# Substitutions in a minibinder against PaaJ

The target was the bacterial phenylacetate-CoA oxygenase subunit PaaJ.

Target sequence: MVTEKEIWQWLEEVPDPEIPVISVLDLGVVRKVEITKDGKVNVTITPTYSGCPAMSAISISIRLKLIEKGLKNINVINQLSPSWTTDWMTEEGKQKMKAYGIAPPTKNPSSDELFSDEQNIECPQCGSHDTRLISQFGSTACKAMYQCNSCHEPFDYFKCHH

Starting minibinder: SLAELAALRAEQEDYRRADRAEHARRSRELLAIMRAQGGPEDVARAERHLRRLAERRERYSADMSRRHRRVLDQLERQ

Predicted complex (target, then binder):
């Protein structure tokens, strides 16, 4: 008999389609796993922003992963409230993201909000904090593009905007 | 059922097409910003960065498409 714990373990193998080095669990988009009395598996997911086109791809990947593991009755539920927050990301996910070359989100935007999200982002290549914002809209909606003033390499900063 | 599997295949293909188009559009916008703000070296670095991102996304998309197709093919044989 399948357990919820086993389903959580299998979902760790489902990568995020935009940042494939991290899982959908690392990103914090999977909110709940439930097995009903009649054996139906419900997986609840929340997008990183409203209208995110990757949610369809994530839903399909979850369904196919669980089908591959032998499950048949699977429902993936999109839940928009509460809204996704960077606090739901794992620390392991943030470290994998940084190693991949994407600056992970920081926890301290409110005290220096005018400058913290657009300044002082650590370059994932060289570790310098001497970086500048190029565009609030990076290669995808959840990213901003920065350039390091020390090593001169551009990089994406993962932030979800609304 | 076979109809559900066909719908999943179509949905995957629609997503991949839309994703490639959106990434290409955003890359053009970012390069336009870099041309307005930076010199030729900054533009060249941005072009390399965006090309590497596109290549990594395409490799991942192709890998996942192959894995998903294998699962779907197995289900059709049942």
């Amino acid at each position: 008999m399948v357990t919820e714990k086993e389903i959580w373990q299998w979902l760790e193998e489902v990568p995020d389609p935009e940042i494939p080095v991290i899982s959908v669990l690392d990103l914090g988009v999977v909110r709940k796993v439930e097995i009903t009395k009649d054996g139906k598996v419900n997986v609840t997911i929340t997008p990183t922003y409203s209208g995110c086109p990757a949610m369809s791809a994530i839903s399909i990947s979850i369904r196919l992963k669980l089908i591959e593991k032998g499950l048949k009755n699977i429902n993936v539920i999109n839940q928009l409230s509460p809204s996704w927050t960077t606090d739901w990301m794992t620390e392991e996910g943030k470290q994998k993201m940084k190693a991949y070359g994407i600056a992970p989100p920081t926890k301290n935007p409110s005290s220096d909000e005018l400058f913290s999200d657009e300044q002082n982002i650590e370059c994932p290549q060289c570790g310098s904090h001497d970086t500048r914002l190029i565009s609030q809209f990076g290669s995808t909606a959840c990213k901003a593009m920065y350039q390091c003033n020390s090593c001169h390499e551009p990089f994406d900063y993962f932030k979800c905007h609304h | 059922s076979l109809a559900e599997l066909a719908a999943l295949r179509a949905e995957q293909e629609d997503y991949r097409r839309a994703d490639r188009a959106e990434h290409a559009r955003r890359s053009r916008e970012l390069l336009a910003i870099m041309r307005a703000q930076g010199g030729p070296e900054d533009v060249a670095r941005a072009e390399r960065h965006l090309r590497r991102l596109a290549e990594r996304r395409e490799r991942y998309s192709a890998d996942m498409s192959r894995r998903h197709r294998r699962v779907l093919d197995q289900l059709e044989r049942q």

All structures and outcomes here were computed, and none was tested in the laboratory.

## Candidate 1: V71K

V71K was predicted to bind more weakly than the starting design. Val71, in the binder's second helix, lay against target Glu68, and lysine did the same without forming a salt bridge. Binder Leu5 and Leu8 gained contacts, but Tyr15, Met64 and His68 lost theirs with target Pro53, Pro15 and Ser61, respectively. The start remained the working design.

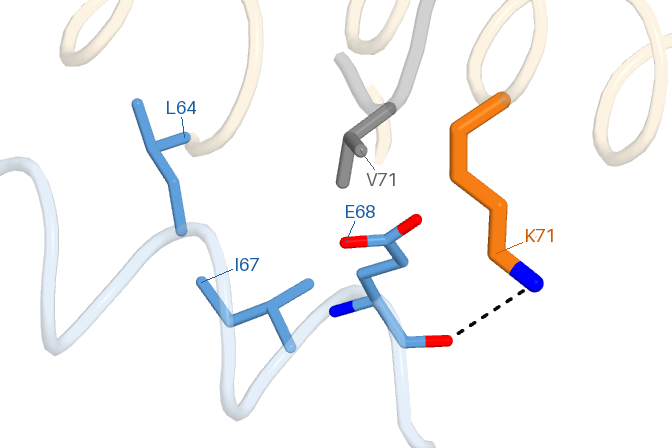
V71K beside target Leu64, Ile67 and Glu68, with the old side chain in gray, the new one in orange and target residues in blue. Each close-up shows one of several predicted models, with close polar atoms joined by dashes; the text goes by what most predictions agree on, which may be fewer bonds.

## Candidate 2: E4Q, A18R and R26H

These first-helix substitutions left the ranking about level and were not kept. Binder position 4 had no lasting contact either way, while Arg18 reached target Pro53, which alanine had not. Arg26 had rested on target Ser139, Thr140 and Ala141, whereas histidine sat against Gly138, Ser139 and Met145. Binder Arg25 and Glu29 gained hydrogen bonds, but Met34 left target Ile134.

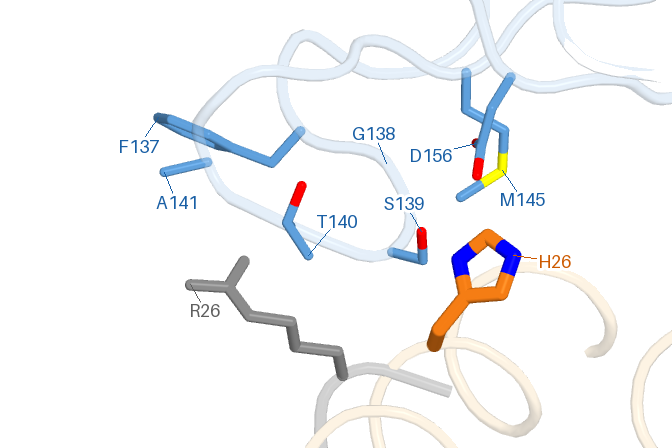
R26H with target residues Phe137 through Ala141, Met145 and Asp156.

## Candidate 3: E11Y, R26M and M64F

This combination was a poorer predicted binder and was dropped. Binder Tyr11 added target Ser56 and Ala57 to glutamate's contact with Ile60, while Met26 exchanged arginine's partners for target Phe137. Binder Phe64 left target Pro15 for Ser61 and Leu64, which lost their contacts with binder His68 and Leu72. The ring may have displaced useful packing, though its effect was not isolated.

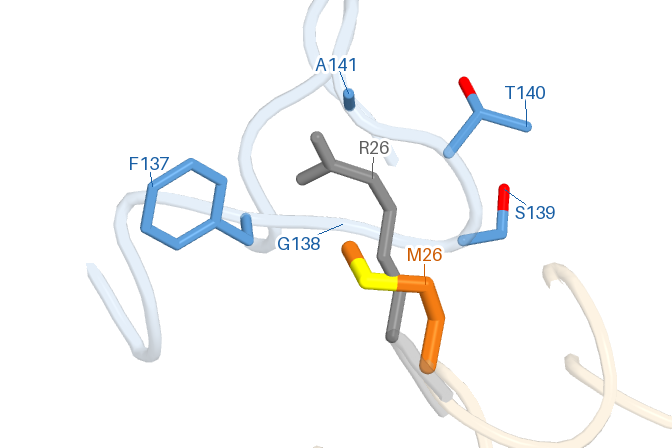
R26M beside the target loop from Phe137 to Ala141.

## Candidate 4: R26H, A36R and Y60F

Together, R26H, A36R and Y60F were predicted to bind better, and all were carried into the working design. Binder His26 again met target Gly138, Ser139 and Met145, now hydrogen bonding to the backbone of Gly138 and Ser139. Binder Glu29 gained a hydrogen bond to target Ser135 and contact with Met145. Position 36 made no stable contact before or after.

In the binder's second helix, Phe60 kept tyrosine's contacts with target Pro15 and Pro20 and added Pro17. Proline rings offer a largely nonpolar surface that may suit a ring without a hydroxyl. Since R26H had also appeared in a candidate that ranked level, Y60F was a plausible contributor, but no substitution could be credited alone.

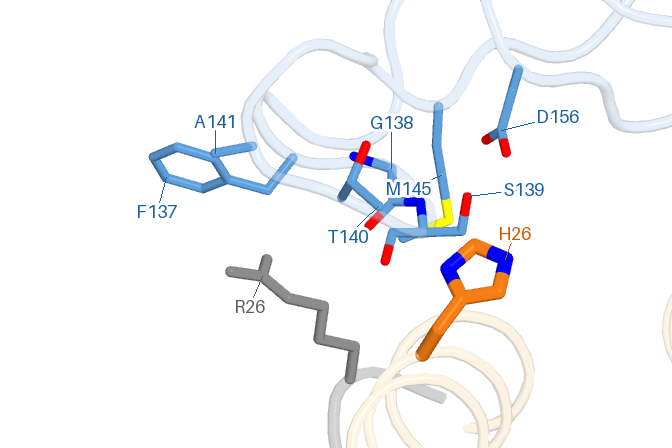
R26H shown with target Gly138, Ser139, Thr140, Met145 and their neighbors.

## Candidate 5: Q37V

Q37V was expected to hurt binding and was discarded. Binder Gln37 had hydrogen bonded to target Arg132, whereas the short, nonpolar valine made no lasting contact. Binder His26 also lost its bond to the target's Ser139 backbone. These losses probably outweighed a new salt bridge between binder Glu11 and target Arg63.

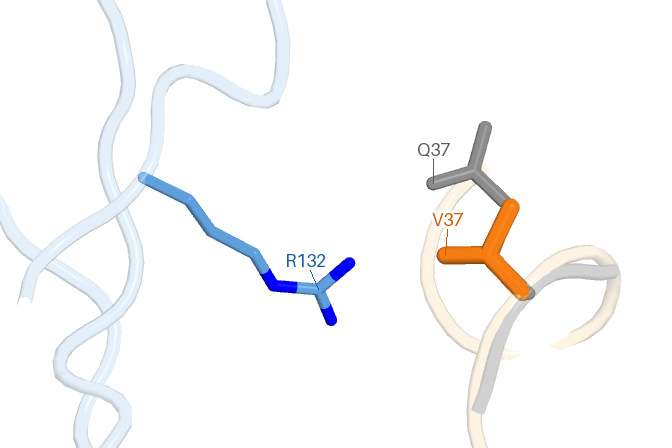
Q37V next to target Arg132.

## Candidate 6: R45L, L72F and L75F

This candidate ranked far lower and was rejected. In the working design, binder Arg45 touched target His152 and Glu153, while binder Leu72 and Leu75 rested on target Leu64 and Ile67. The altered binder could not be placed reliably, so its contacts were unknown. The phenylalanines may have been too bulky against the target helix, but R45L could also have contributed.

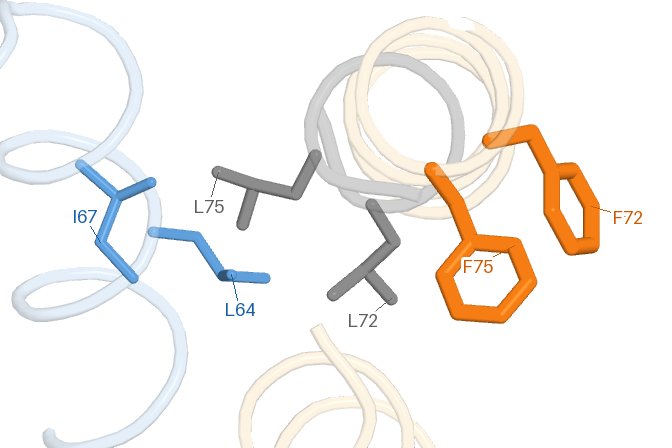
L72F and L75F near target Leu64 and Ile67, with the candidate overlaid on the earlier pose.

## Candidate 7: Y15G, R52Y and L75T

Predicted binding weakened with this set, which was not retained. Binder Tyr15 had covered target Pro17, Pro53, Ala54 and Ala57, and glycine held none of them. Binder Tyr52 offered no contact in place of arginine's salt bridge to target Glu153, while Thr75 still touched target Ile67. Either loss could have mattered, as could glycine's tendency to destabilize helices.

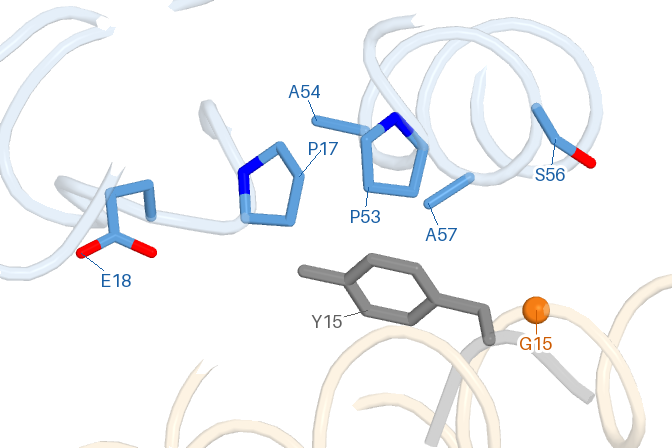
Y15G with target Pro17, Pro53, Ala54, Ala57 and nearby residues.

## Candidate 8: E11Y, I33L and F60M

These substitutions ranked below the working design and were set aside. Binder Tyr11 again spread from target Ile60 onto Ser56 and Ala57, hydrogen bonding to the Ala57 backbone, but binder Gln12 and Tyr15 lost contacts. Leu33 only grazed target Ile134, where isoleucine had packed. Of the target prolines under binder Phe60, methionine kept just Pro20. The added tyrosine contacts apparently did not compensate.

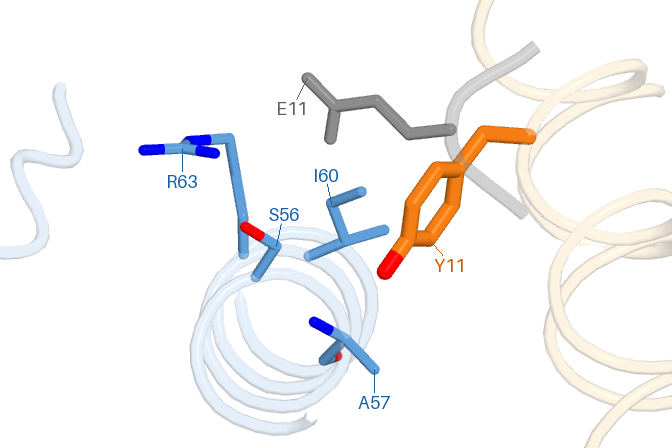
E11Y among target Ser56, Ala57, Ile60 and Arg63.

## Candidate 9: Q12L

With Q12L alone, the binder was predicted to bind more tightly, and this became the working design. Glutamine and leucine at this first-helix position both touched target Ile60. The partner was unchanged, so the likely benefit was chemical: a hydrophobic side chain replaced a polar amide against isoleucine. Binder Val71 also gained contact with target Leu64, while His68 no longer packed against target Ser61.

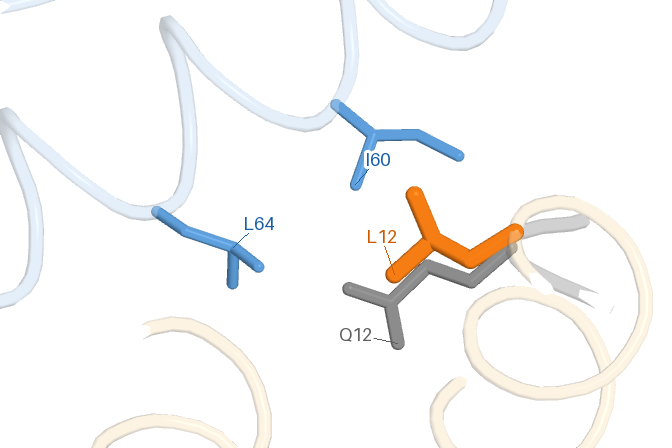
Q12L beside target Ile60 and Leu64.

## Candidate 10: E22S

E22S made essentially no difference to predicted binding and was not adopted. Binder Glu22 had only brushed target Ser139 and Thr140, while serine hydrogen bonded to the Ser139 backbone. A bond at an exposed edge may merely replace one with water.

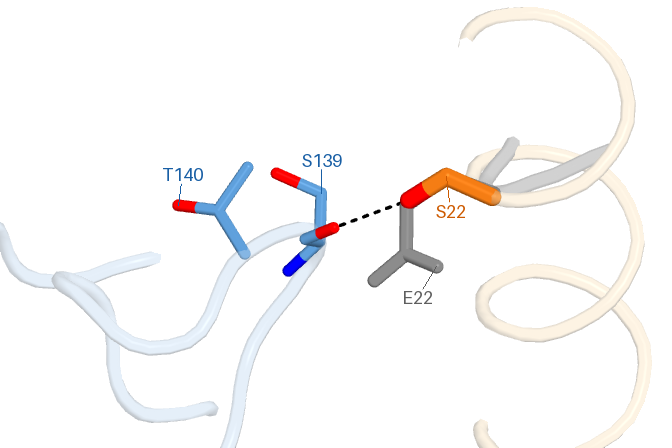
E22S near target Ser139 and Thr140.

## Candidate 11: A7G

The ranking held about steady with A7G, so the working design kept alanine. Neither residue made a stable target contact from this early position in the first helix. A distant salt bridge appeared between binder Arg70 and target Glu68, without evident benefit.

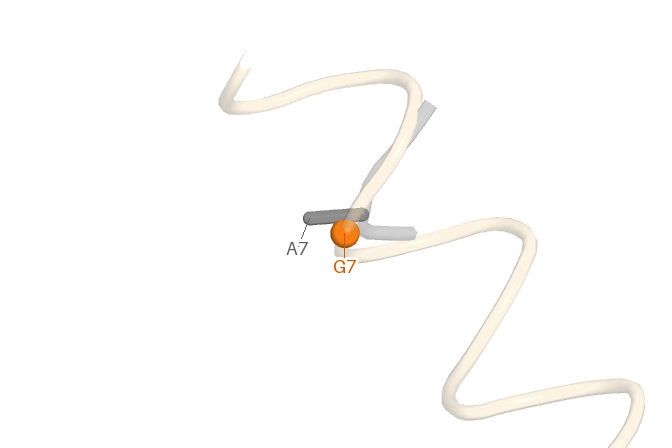
A7G, with no target residue close enough to be drawn.

## Candidate 12: R45L

R45L was predicted to bind about as well as the working design and was not kept. Binder Arg45 had touched target His152 and Glu153, whereas leucine met Ile134, Gln147 and Pro154 in a shifted pose. Binder Tyr15 and His26 lost some contacts as others formed, perhaps an even trade. This suggested that candidate 6 had suffered from its phenylalanines or from the combination, although that binder also lacked Q12L.

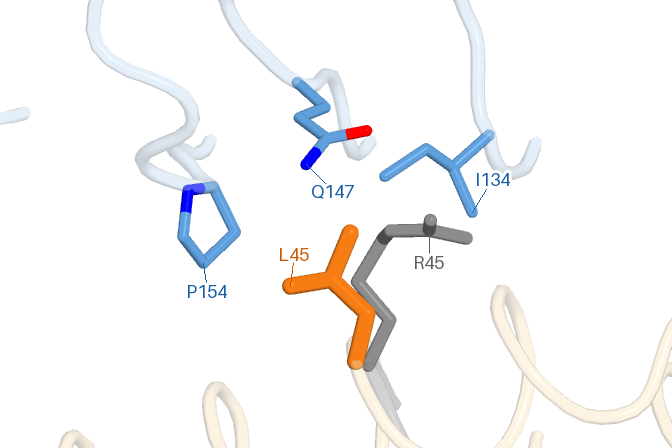
R45L with target Ile134, Gln147 and Pro154, with the old binder overlaid on the new pose.

## Candidate 13: E22D, V71K and Q74R

This set was predicted to bind far more weakly and was rejected. Binder position 22 remained marginal, and position 74 had no lasting contact either way. Binder Val71 had touched target Leu64, Ile67 and Glu68; lysine lost Ile67 but formed a salt bridge with Glu68. Poorer hydrophobic packing may have contributed, but the contacts did not explain so large a drop.

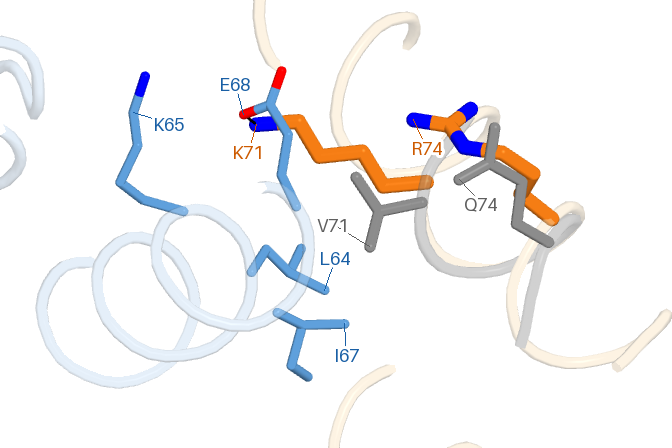
V71K and Q74R near target Leu64, Lys65, Ile67 and Glu68.

## Candidate 14: R25T, R45Y and V71M

The candidate carrying these substitutions ranked lower and was dropped. Binder Thr25 lost arginine's hydrogen bond to the target's Gly138 backbone, and Tyr45 kept target His152 but not Glu153. Met71, like lysine, missed target Ile67 despite being nonpolar, hinting that shape mattered there. With losses at every changed site, no single cause stood out.

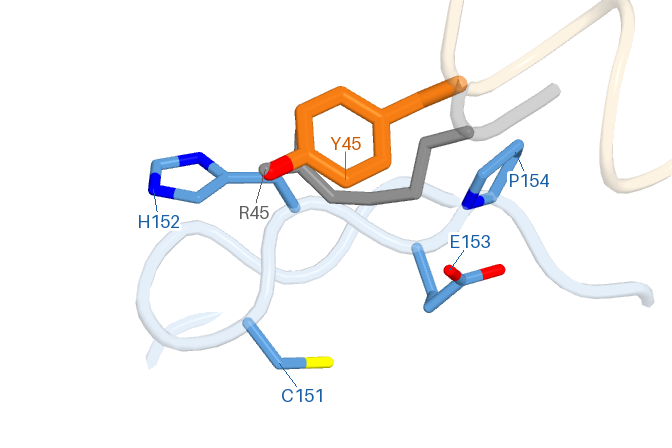
R45Y beside target Cys151, His152, Glu153 and Pro154.

## Candidate 15: Y15F, H26R and F60Y

These changes were expected to hurt binding and were not carried forward. Binder Phe15 preserved all of tyrosine's packing. Restoring Arg26 gave up target Gly138, Met145 and the Ser139 backbone bond, leaving contact with Ser139 and Thr140, while Tyr60 kept only target Pro20. The reversions therefore seemed likelier causes than Y15F, in line with candidate 4.

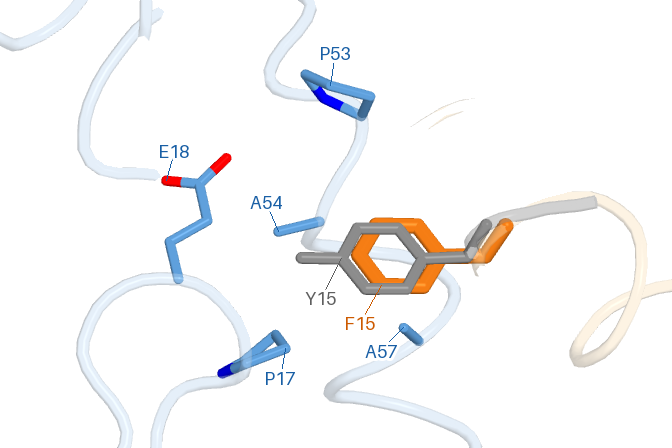
Y15F against target Pro17, Glu18, Pro53, Ala54 and Ala57.

## Candidate 16: D42F

D42F gave a poorer predicted binder, and aspartate stayed. Binder Asp42, early in the second helix, had hydrogen bonded to target Gln147, while phenylalanine could only lean against it. Despite new contacts elsewhere, binder His26, Glu29 and Leu30 lost target Met145, Ser135 and Pro154, respectively. The ring may have both removed a polar match and disturbed its surroundings.

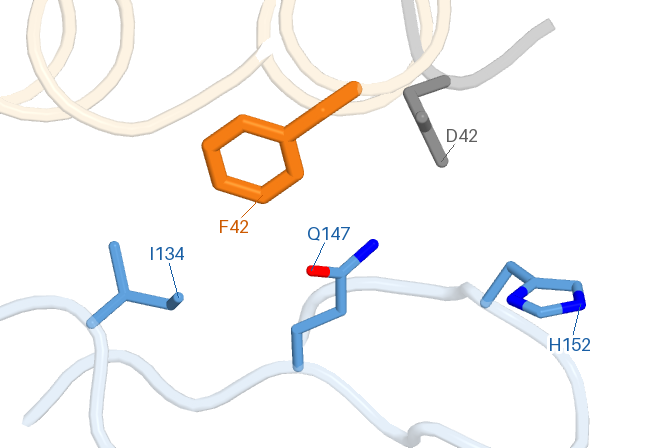
D42F among target Ile134, Gln147 and His152.

## Candidate 17: E22V, D42N and L72Y

This combination was predicted to bind worse and was discarded. Locally, little changed: binder Val22 skimmed target Ser139, Asn42 preserved the hydrogen bond to target Gln147, and Tyr72 still met target Leu64. Elsewhere, binder Glu29 and His68 lost hydrogen bonds to target Ser135 and Ser61, and Leu30 left target Pro154. Which substitution caused this was unclear.

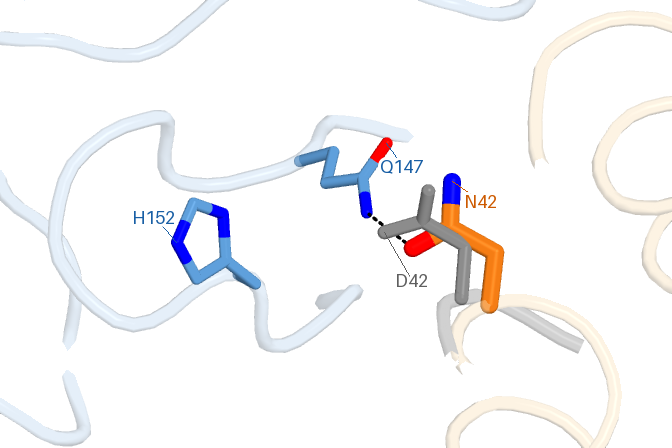
D42N next to target Gln147 and His152.

## Candidate 18: V71K

On the current working design, V71K alone again ranked lower and was not kept. Lysine touched target Leu64 and Glu68 but lost valine's contact with Ile67 and formed no salt bridge. Neighboring binder Leu72 also left target Leu64. Together with the earlier candidates, this suggested that a compact nonpolar residue suited the site better than a long, flexible one.

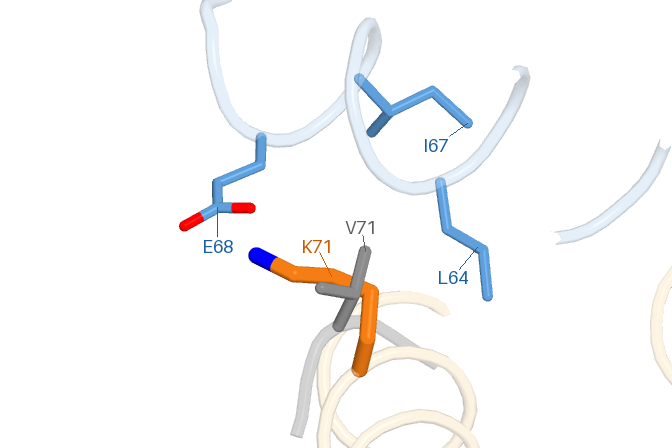
V71K facing target Leu64, Ile67 and Glu68.

## Candidate 19: H26D, L30W and M34N

These first-helix substitutions were predicted to bind more weakly and were rejected. Binder Asp26 kept only packing against target Ser139, losing histidine's backbone bond and its contacts with Gly138 and Met145. Trp30 reached the same target Met145 and Pro154 as leucine, while Asn34 scarcely met target Gln147, where methionine had packed. Binder Glu29 and Asp42 also lost hydrogen bonds, so the cost may have been shared across this region.

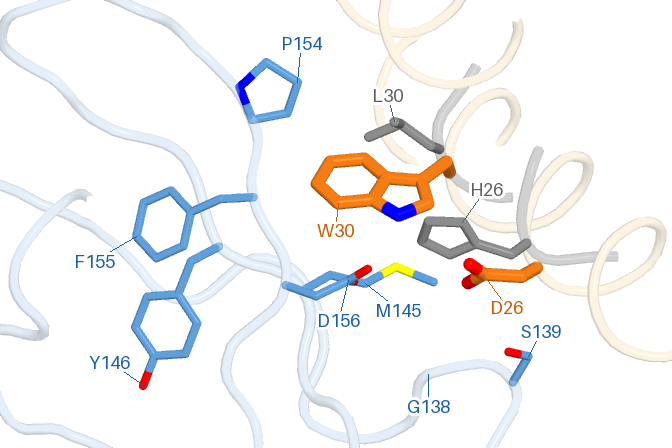
H26D and L30W with target Gly138, Ser139, Met145, Pro154 and neighboring residues.

## Final design: Q12L, R26H, A36R and Y60F

Candidate 9 was the best overall. It was predicted to bind better than the start, and its interface was modelled with confidence.

Final sequence: SLAELAALRAELEDYRRADRAEHARHSRELLAIMRRQGGPEDVARAERHLRRLAERRERFSADMSRRHRRVLDQLERQ

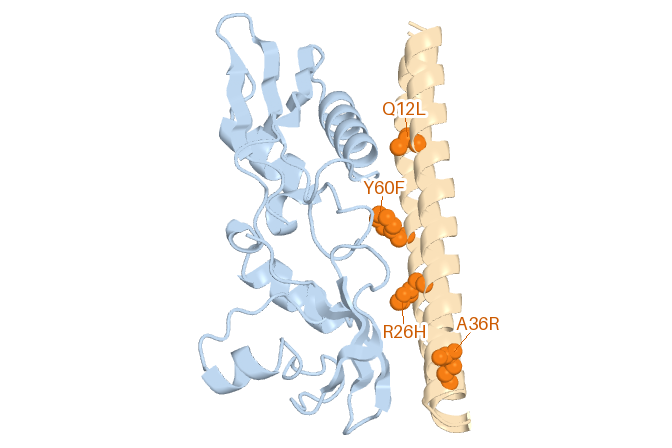
The final complex, with the target in pale blue, the binder in pale orange and the side chains changed from the start as orange spheres.

## What the predictions favored against PaaJ

The predictions favored nonpolar packing along the target helix bearing Ile60, Leu64 and Ile67. Binder Leu8, Glu11 and Leu12 surrounded Ile60, and Q12L was the only improvement traced to a single substitution. Binder Val71, Leu72 and Leu75 covered the rest, with His68 hydrogen bonding to target Ser61. Aromatic rings appeared to suit the proline-rich surface: binder Tyr15 over target Pro17, Pro53, Ala54 and Ala57, and binder Phe60 over target Pro15, Pro17 and Pro20.

Around the target's Gly138 loop and adjoining strands, the models favored polar partners, with binder Arg25 and His26 bonding to the loop backbone, Glu29 to Ser135 and Asp42 to Gln147. Binder Leu30 and Ile33 supplied nonpolar packing alongside, and Arg52 paired with target Glu153. The preferences at binder positions 15, 26 and 60 rested on combined substitutions and were less certain.

The clearest things to avoid were lysine at binder position 71 and nonpolar replacements for Gln37 or Asp42. Paired phenylalanines at 72 and 75 and glycine at 15 were also suspect, though never tested in isolation. An extra hydrogen bond or salt bridge was not enough by itself to improve predicted binding, especially when existing packing was lost.